# Nanobody mutations against an AraC/XylS-type helix-turn-helix protein

The target is an HTH araC/xylS-type domain-containing protein from Actinomycetes.

Target sequence: MQLAFRRHLDLTPMAYLRQVRLGRAHEDLLAGGGPVTSVAHRWGYAHAGRFAVDYRRAYGVPPSETLRKNT

Starting nanobody, numbered sequentially along the chain: QVQLVESGGGLVQAGGSLRLSCAASGSISNIAFMGWYRQAPGKQRELVATIYSDGSTNYADSVKGRFTISRDNAKNTVYLQMNSLKPEDTAVYYCRHVLRRGPGYLDYWGQGTQVTVSS

Predicted structure:
């Protein structure tokens, strides 16, 4: 983790961590692992609403749609 | 092209154990996750267990403590150890491999193997 965010992404450490966490959350949802609130909490979101906003910005669809299409 | 072949299913008494295997043929790289899913008659297919590229795992609540997913990356094989089996575990079990490919994913499913647990 530490070496990755220092070298290549030109992101703050917190922005890099958020990107990594969203990528893992995305793959959890692709696997059919839900509910969305549990995925959000696993990856550091206290509120599923904030998770849904960040997720839609990154992936273009709500997290519930990714989950539904993969179950 | 990747093909997935499940094995290890069968008939078992309640309380018994089975070990499922899923071997991949073809060239496999950039695995995002592998998993096991099941579908009982008249029900929707459900996630049983997932193993991710970093080795972390996730389980359905109904199987936690009884089932263990594992992998052998050298052979591109995923396993499901099923202990303390119950009649409710009766289903066709499917393995799945999802590979990262650019900004997207390639999604492969096996044909399924029957698990029947008698009381």
């Amino acid at each position: 983790m530490q070496l990755a965010f220092r070298r290549h992404l030109d992101l703050t450490p917190m922005a890099y961590l958020r990107q990594v966490r969203l990528g893992r959350a995305h793959e959890d949802l692709l696997a059919g692992g839900g509910p969305v609130t549990s995925v959000a909490h696993r990856w550091g979101y206290a509120h599923a609403g904030r998770f849904a906003v960040d997720y839609r910005r990154a992936y273009g669809v709500p997290p519930s749609e990714t989950l539904r299409k993969n179950t | 092209q990747v093909q997935l072949v499940e094995s290890g299913g069968g008939l078992v008494q309640a309380g018994g154990s089975l070990r499922l295997s899923c071997a991949a043929s073809g060239s496999i790289s950039n695995i995002a996750f592998m998993g096991w899913y099941r579908q009982a008659p008249g029900k929707q297919r459900e996630l049983v267990a997932t193993i991710y590229s970093d080795g972390s795992t996730n389980y359905a609540d109904s199987v936690k403590g009884r089932f263990t997913i594992s992998r052998d990356n050298a052979k591109n094989t995923v396993y499901l150890q099923m202990n303390s089996l119950k009649p409710e575990d009766t289903a066709v079990y499917y393995c799945r491999h999802v590979l990262r490919r650019g900004p997207g994913y390639l999604d492969y499913w096996g044909q399924g193997t029957q698990v029947t647990v008698s009381s």

All structures and binding effects here are computed rather than measured, so however believable they seem, they remain predictions.

## CDR2 and CDR3 near the target's Arg24 and Glu27

Q: The starting nanobody is the first template. How does it fare with isoleucine in place of Ser56 in CDR2 and serine in place of Arg100 in CDR3?

A: Predicted binding is weaker, so the template stays. Position 56 only grazes the target's Arg24 with either side chain. Ser100 cannot replace the salt bridge from Arg100 to the target's Glu27, and the binder's Tyr105 also loses its hydrogen bond to that glutamate, although Tyr52 now packs against it. The lost polar contacts are a likely cause, but the mutations are not tested separately.

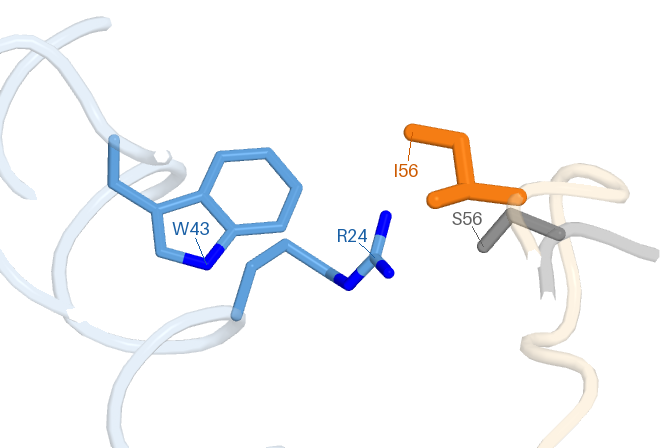
Isoleucine in place of Ser56 near the target's Arg24 and Trp43, with the old side chain gray, the new one orange and target residues blue. Each close-up shows one of several predicted models, with close polar atoms joined by dashes; a bond that most other predictions lack is treated as absent in the text.

Q: What follows from asparagine in place of Arg100 and lysine in place of Tyr105, both in CDR3?

A: The design ranks far lower, and no reliable pose emerges. In the template, Arg100 pairs with the target's Glu27, while Tyr105 hydrogen-bonds to Glu27 and lies against it, His26 and Leu30. Giving up the charge and the aromatic ring together probably leaves this loop too little to hold on with.

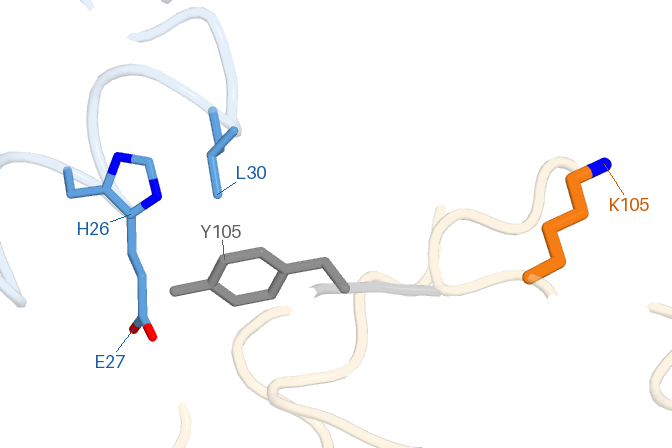
Lysine in place of Tyr105, overlaid on the template's pose, with the target's His26, Glu27 and Leu30.

## CDR3 and CDR1 along the target's helix

Q: What do isoleucine in place of Val98 and serine in place of Asp107 do to CDR3?

A: Predicted affinity is much higher, and this design becomes the template. Val98 has no lasting contact, whereas Ile98, a methylene larger, packs against the target's Leu30. Position 107 makes no consistent contact before or after.

The pose also shifts. The binder's Tyr52 gains packing on the target's Glu27 and Trp43, and the backbone of its Ser53 hydrogen-bonds to Glu27. Meanwhile the binder's Phe33 leaves Leu30, and Arg96 loses its hydrogen bonds to the target's Leu30 backbone and Asn70. A better hydrophobic fit at 98 is a plausible reason for the gain, though Ser107 may contribute.

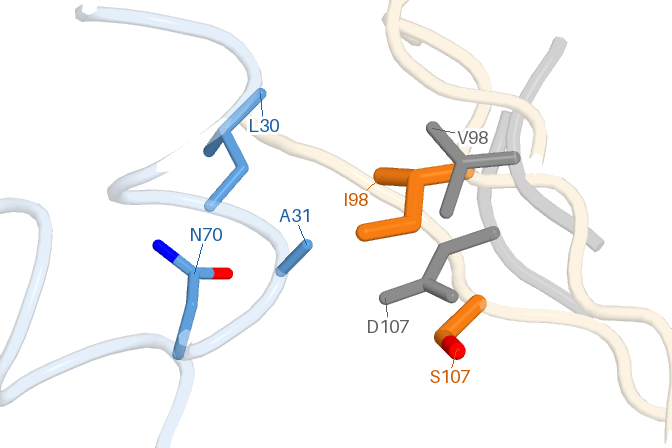
Isoleucine in place of Val98 and serine in place of Asp107, with the target's Leu30, Ala31 and Asn70.

Q: How does the new template respond to tryptophan in place of Arg96 in CDR3?

A: The modelled interaction gets much weaker, with no dependable pose. Arg96 only brushes the target's Leu30, Ala31 and Asn70, so its contacts do little to explain a drop this large. A broad, rigid indole may not fit where a flexible arginine does, or the charge may matter.

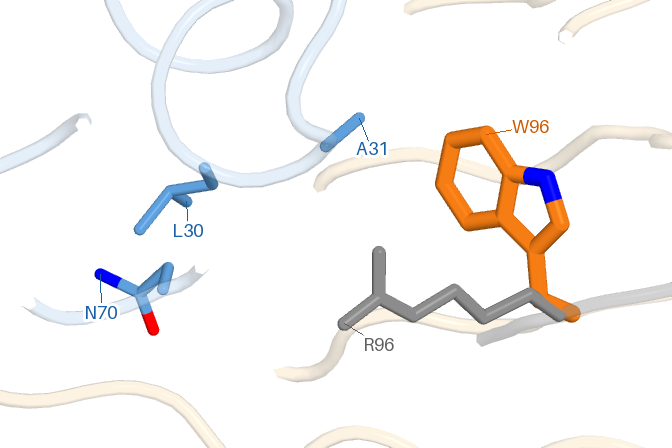
Tryptophan in place of Arg96, superimposed on the template's pose, beside the target's Leu30, Ala31 and Asn70.

Q: Where does a design rank with phenylalanine in place of Ala32 in CDR1 and valine in place of Ile98?

A: It ranks far lower and cannot be placed on the target with confidence. Ala32 sits just within reach of the target's Glu27 and Leu30, where a ring could cause crowding. Valine also shortens the side chain that packs on Leu30, so either mutation could contribute.

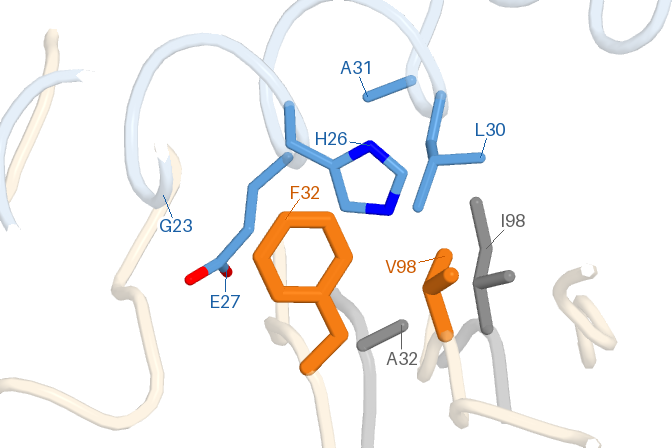
Phenylalanine in place of Ala32 and valine in place of Ile98, laid onto the template's pose, near the target's His26, Glu27, Leu30 and Ala31.

Q: What happens when tryptophan in place of Arg96 is combined with arginine in place of Tyr105?

A: Predicted binding is far weaker, and the pose is uncertain. In this template Tyr105 hydrogen-bonds to the target's His26 and packs on Leu30, while Arg96 makes only glancing contact. Tryptophan at 96 causes a large drop by itself, so this design says little about arginine at 105.

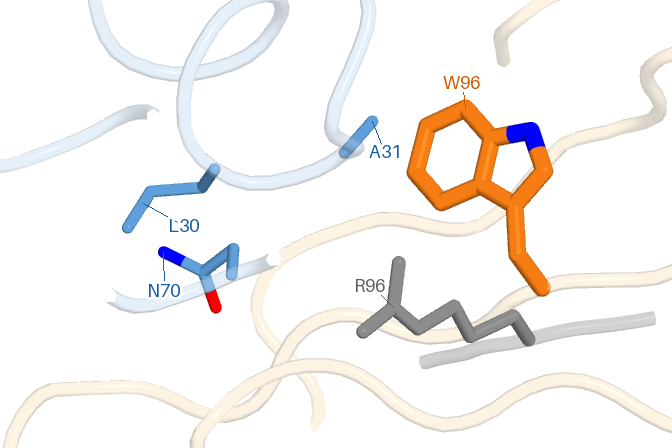
Tryptophan in place of Arg96, with the target's Leu30, Ala31 and Asn70.

Q: How about tyrosine in place of Ala32 together with alanine in place of Ile98?

A: This design ranks far below the template, without a trustworthy pose. Alanine is probably too short to reach the target's Leu30 as Ile98 does, and tyrosine adds bulk near Glu27 and Leu30. Both rings tried at 32 come with a smaller residue at 98, so crowding at 32 remains a conjecture.

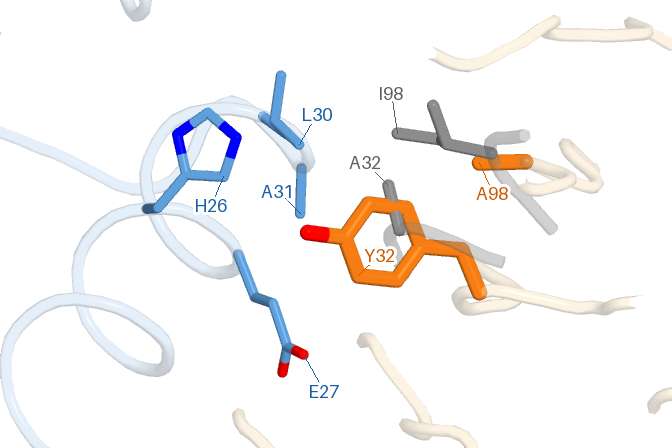
Tyrosine in place of Ala32 and alanine in place of Ile98, with the target's His26, Glu27, Leu30 and Ala31.

Q: What is the effect of arginine in place of Met34 in CDR1?

A: Predicted affinity is essentially unchanged, and the template is kept. Neither side chain makes a lasting contact with the target, which may be why even a new charge counts for so little.

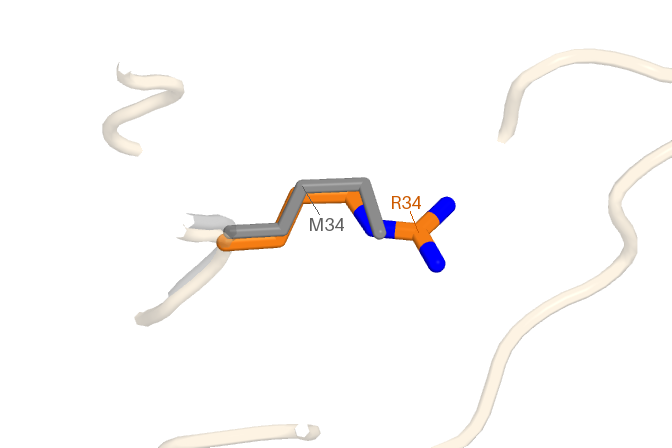
Arginine in place of Met34, with no target residue near enough to be drawn.

## CDR2 and the neighbouring loops, from the target's Arg24 to Ala31

Q: How does glycine in place of Ser56 in CDR2 compare with the template?

A: The modelled interaction gets stronger, and Gly56 is carried into the new template. Ser56 hydrogen-bonds to the target's Arg24, which glycine barely reaches, but the binder's Asp54 now packs against that arginine. Glycine's small size and backbone freedom may let the loop settle more closely, outweighing the lost hydrogen bond.

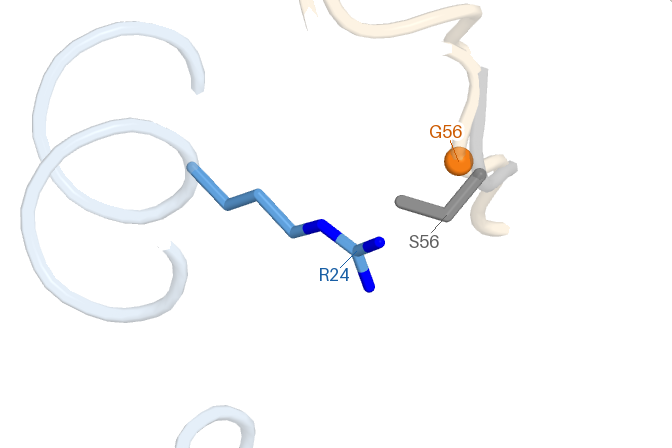
Glycine in place of Ser56 beside the target's Arg24.

Q: What results from valine in place of Ile98 and glycine in place of Pro103, both in CDR3?

A: Predicted affinity is much lower. Val98 loses the packing on the target's Leu30, while position 103 has no regular contact either way. The pose shifts: the binder's Phe33 and Arg96 regain their contacts with Leu30, and Tyr37 packs on the target's Ala31. However, Tyr52 leaves the target's Trp43, and Ser53 loses its hydrogen bonds to Glu27. This resembles the starting arrangement, suggesting that Ile98 helps hold the newer pose, though removing proline may also loosen the loop.

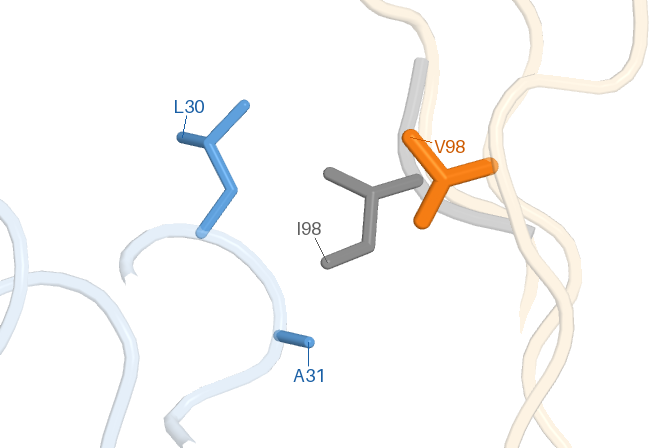
Valine in place of Ile98, with the target's Leu30 and Ala31.

Q: What does lysine in place of Tyr52 in CDR2 do?

A: Predicted binding becomes much weaker. Tyr52 packs against the target's Arg24, Glu27, Asp28 and Trp43 and hydrogen-bonds to Asp28, whereas lysine offers only a salt bridge to Asp28. In the shifted pose, the binder's Ser53 loses its hydrogen bonds to Glu27 and Asp54 its packing on Arg24. Tyr37 gains packing on the target's Ala31, and Arg96 hydrogen-bonds to the Leu30 backbone and Asn70, without making up the loss. A matching charge appears to be a poor substitute for the ring's broad surface.

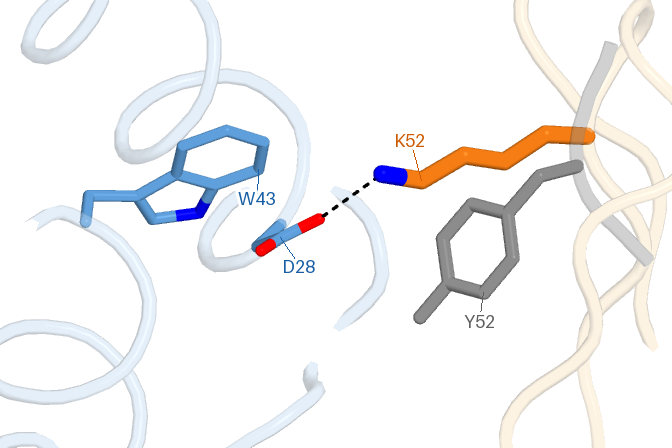
Lysine in place of Tyr52, with the earlier binder laid onto the new pose beside the target's Asp28 and Trp43.

Q: How does a design do with asparagine in place of both Asp54 in CDR2 and Ile98 in CDR3?

A: It ranks far lower, and no convincing pose is found. Asp54 packs on the target's Arg24 and forms a salt bridge with it, which neutral asparagine cannot do. At 98, a polar amide replaces the hydrocarbon that rests on the target's Leu30. Either loss could matter.

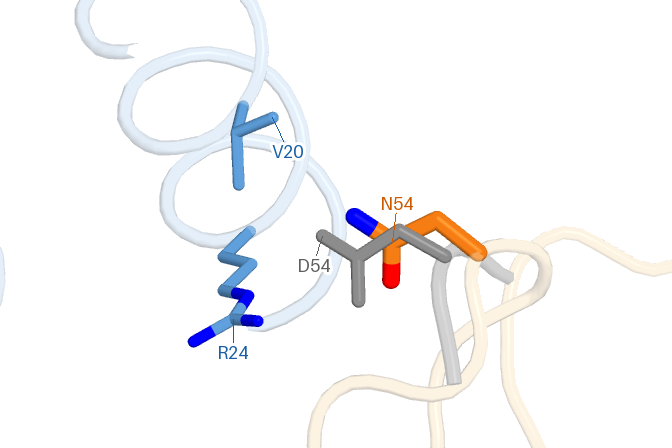
Asparagine in place of Asp54, overlaid on the template's pose, near the target's Val20 and Arg24.

Q: What comes of serine in place of Thr50 and leucine in place of Ile51 in CDR2?

A: Predicted affinity is higher, and both mutations enter the template. Thr50 has no stable contact, while Ser50 lightly touches the target's Asp28. Leu51 gives up the faint contact between Ile51 and the target's Glu27. Elsewhere, the binder's Ile98 extends its packing to the target's Ala31. The mutated residues' own contacts hardly explain the gain, which may come from a subtle reseating of the binder and cannot be assigned to either one.

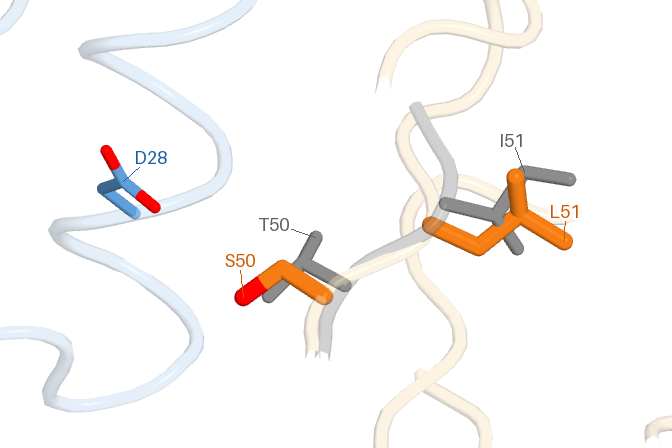
Serine in place of Thr50 and leucine in place of Ile51, with the target's Asp28.

Q: What is the outcome with histidine in place of Phe33 in CDR1 and serine in place of Asp54?

A: The modelled interaction is much weaker. Phe33 packs on the target's Glu27 and Ala31, but the smaller, more polar histidine keeps only Ala31. Ser54 hydrogen-bonds to the target's Arg24, lacking the salt bridge and packing of Asp54. Both positions retain only part of their role, and the cost may be shared.

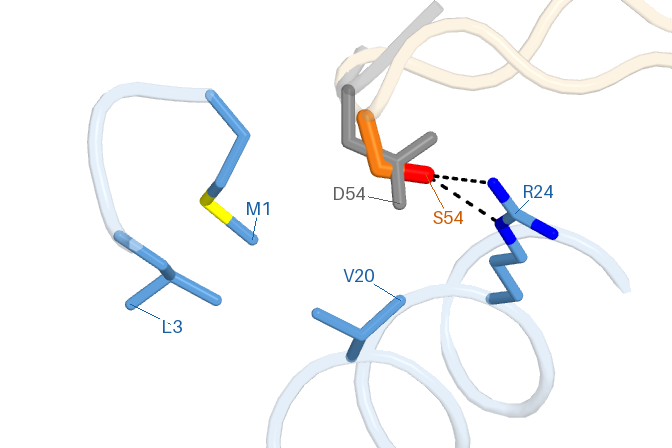
Serine in place of Asp54, with the target's Met1, Leu3, Val20 and Arg24.

## The three loops around the target's His26, Leu30 and Ala31

Q: How does valine in place of Ile98 fare as the only mutation?

A: Predicted binding is weaker. Ile98 packs on the target's Leu30 and Ala31, while valine holds steadily to neither. A new hydrogen bond from the binder's Arg96 to the backbone of the target's Asn70 does not compensate. This design isolates the benefit of isoleucine over valine, which probably lies in its longer reach.

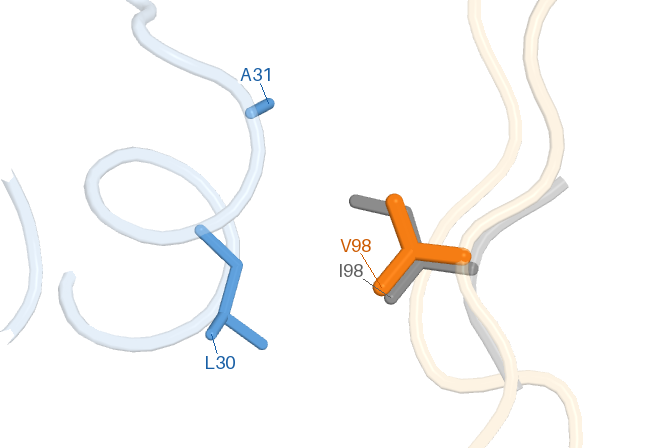
Valine in place of Ile98 next to the target's Leu30 and Ala31.

Q: What happens with tryptophan in place of Gly56 and leucine in place of Tyr105?

A: The design ranks far lower, and its pose is unresolved. Tryptophan puts a large ring where glycine just meets the target's Arg24. Leucine stays hydrophobic but lacks the hydroxyl and flat ring with which Tyr105 hydrogen-bonds to the target's His26 and packs on His26 and Leu30. Crowding, lost contacts or both could be responsible.

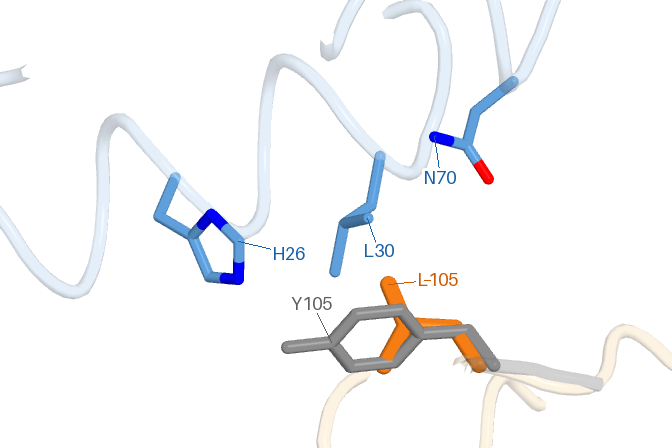
Leucine in place of Tyr105, superimposed on the template's pose, with the target's His26, Leu30 and Asn70.

Q: How does the template take arginine in place of Phe33 and serine in place of Gly56?

A: Predicted affinity is far lower, with no credible pose. Arginine might in principle pair with the target's Glu27, but it removes the ring that packs on Glu27 and Ala31. Serine near the target's Arg24 undoes an earlier gain. Since earlier templates dock with Ser56, Arg33 is the likelier cause, although it is not tested alone.

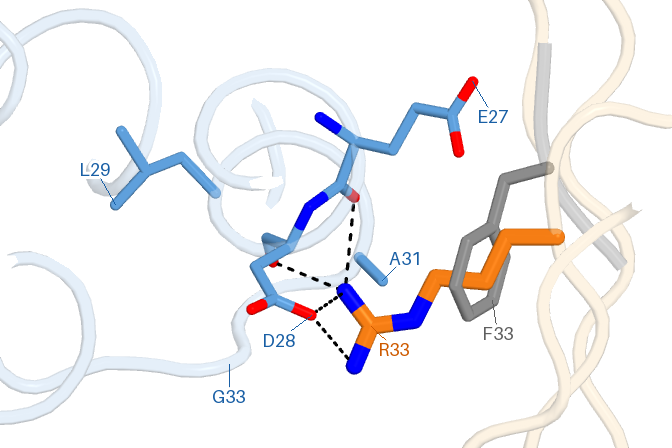
Arginine in place of Phe33, with the target's Glu27, Asp28, Leu29, Ala31 and Gly33.

## The interface as a whole

The best design is the template carrying Ser50, Leu51, Gly56, Ile98 and Ser107. It ranks far higher than the starting nanobody, and its interface is predicted with confidence.

Final sequence: QVQLVESGGGLVQAGGSLRLSCAASGSISNIAFMGWYRQAPGKQRELVASLYSDGGTNYADSVKGRFTISRDNAKNTVYLQMNSLKPEDTAVYYCRHILRRGPGYLSYWGQGTQVTVSS

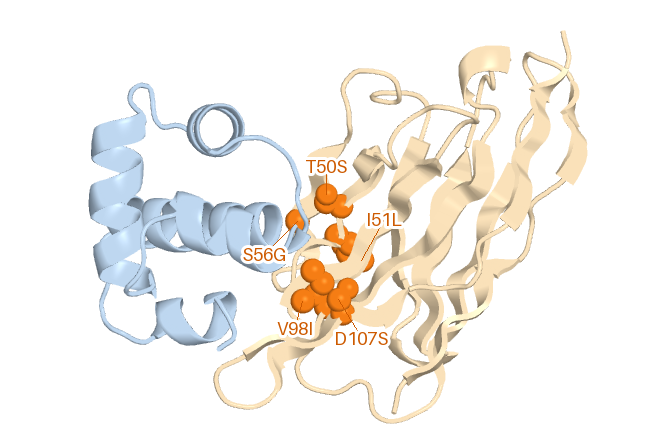
The final complex, with the target pale blue, the binder pale orange and the side chains that differ from the start shown as orange spheres.

The predictions favor a binder that covers the target's helical stretch from Arg24 to Ala31. The clearest preferences are tyrosine at binder position 52, spanning the target's Arg24, Glu27, Asp28 and Trp43, and isoleucine at 98, reaching Leu30 and Ala31. Glycine is preferred to serine at 56, and serine at 50 with leucine at 51 is favored as a pair.

Designs with combined mutations suggest, less firmly, keeping phenylalanine at 33 against the target's Glu27 and Ala31, an aspartate at 54 for Arg24, and tyrosine at 105 for His26 and Leu30. The binder's Ser53 adds hydrogen bonds to Glu27, while its framework Tyr37 and CDR3 Arg96 hydrogen-bond to the backbone of the target's Ala31.

The predictions argue against trading the ring at 52 for a charge, shortening the side chain at 98 or placing tryptophan at 96. Bulky rings at 32 and 56, and polar replacements at 33 and 98, are also best avoided, though they are seen only alongside other mutations.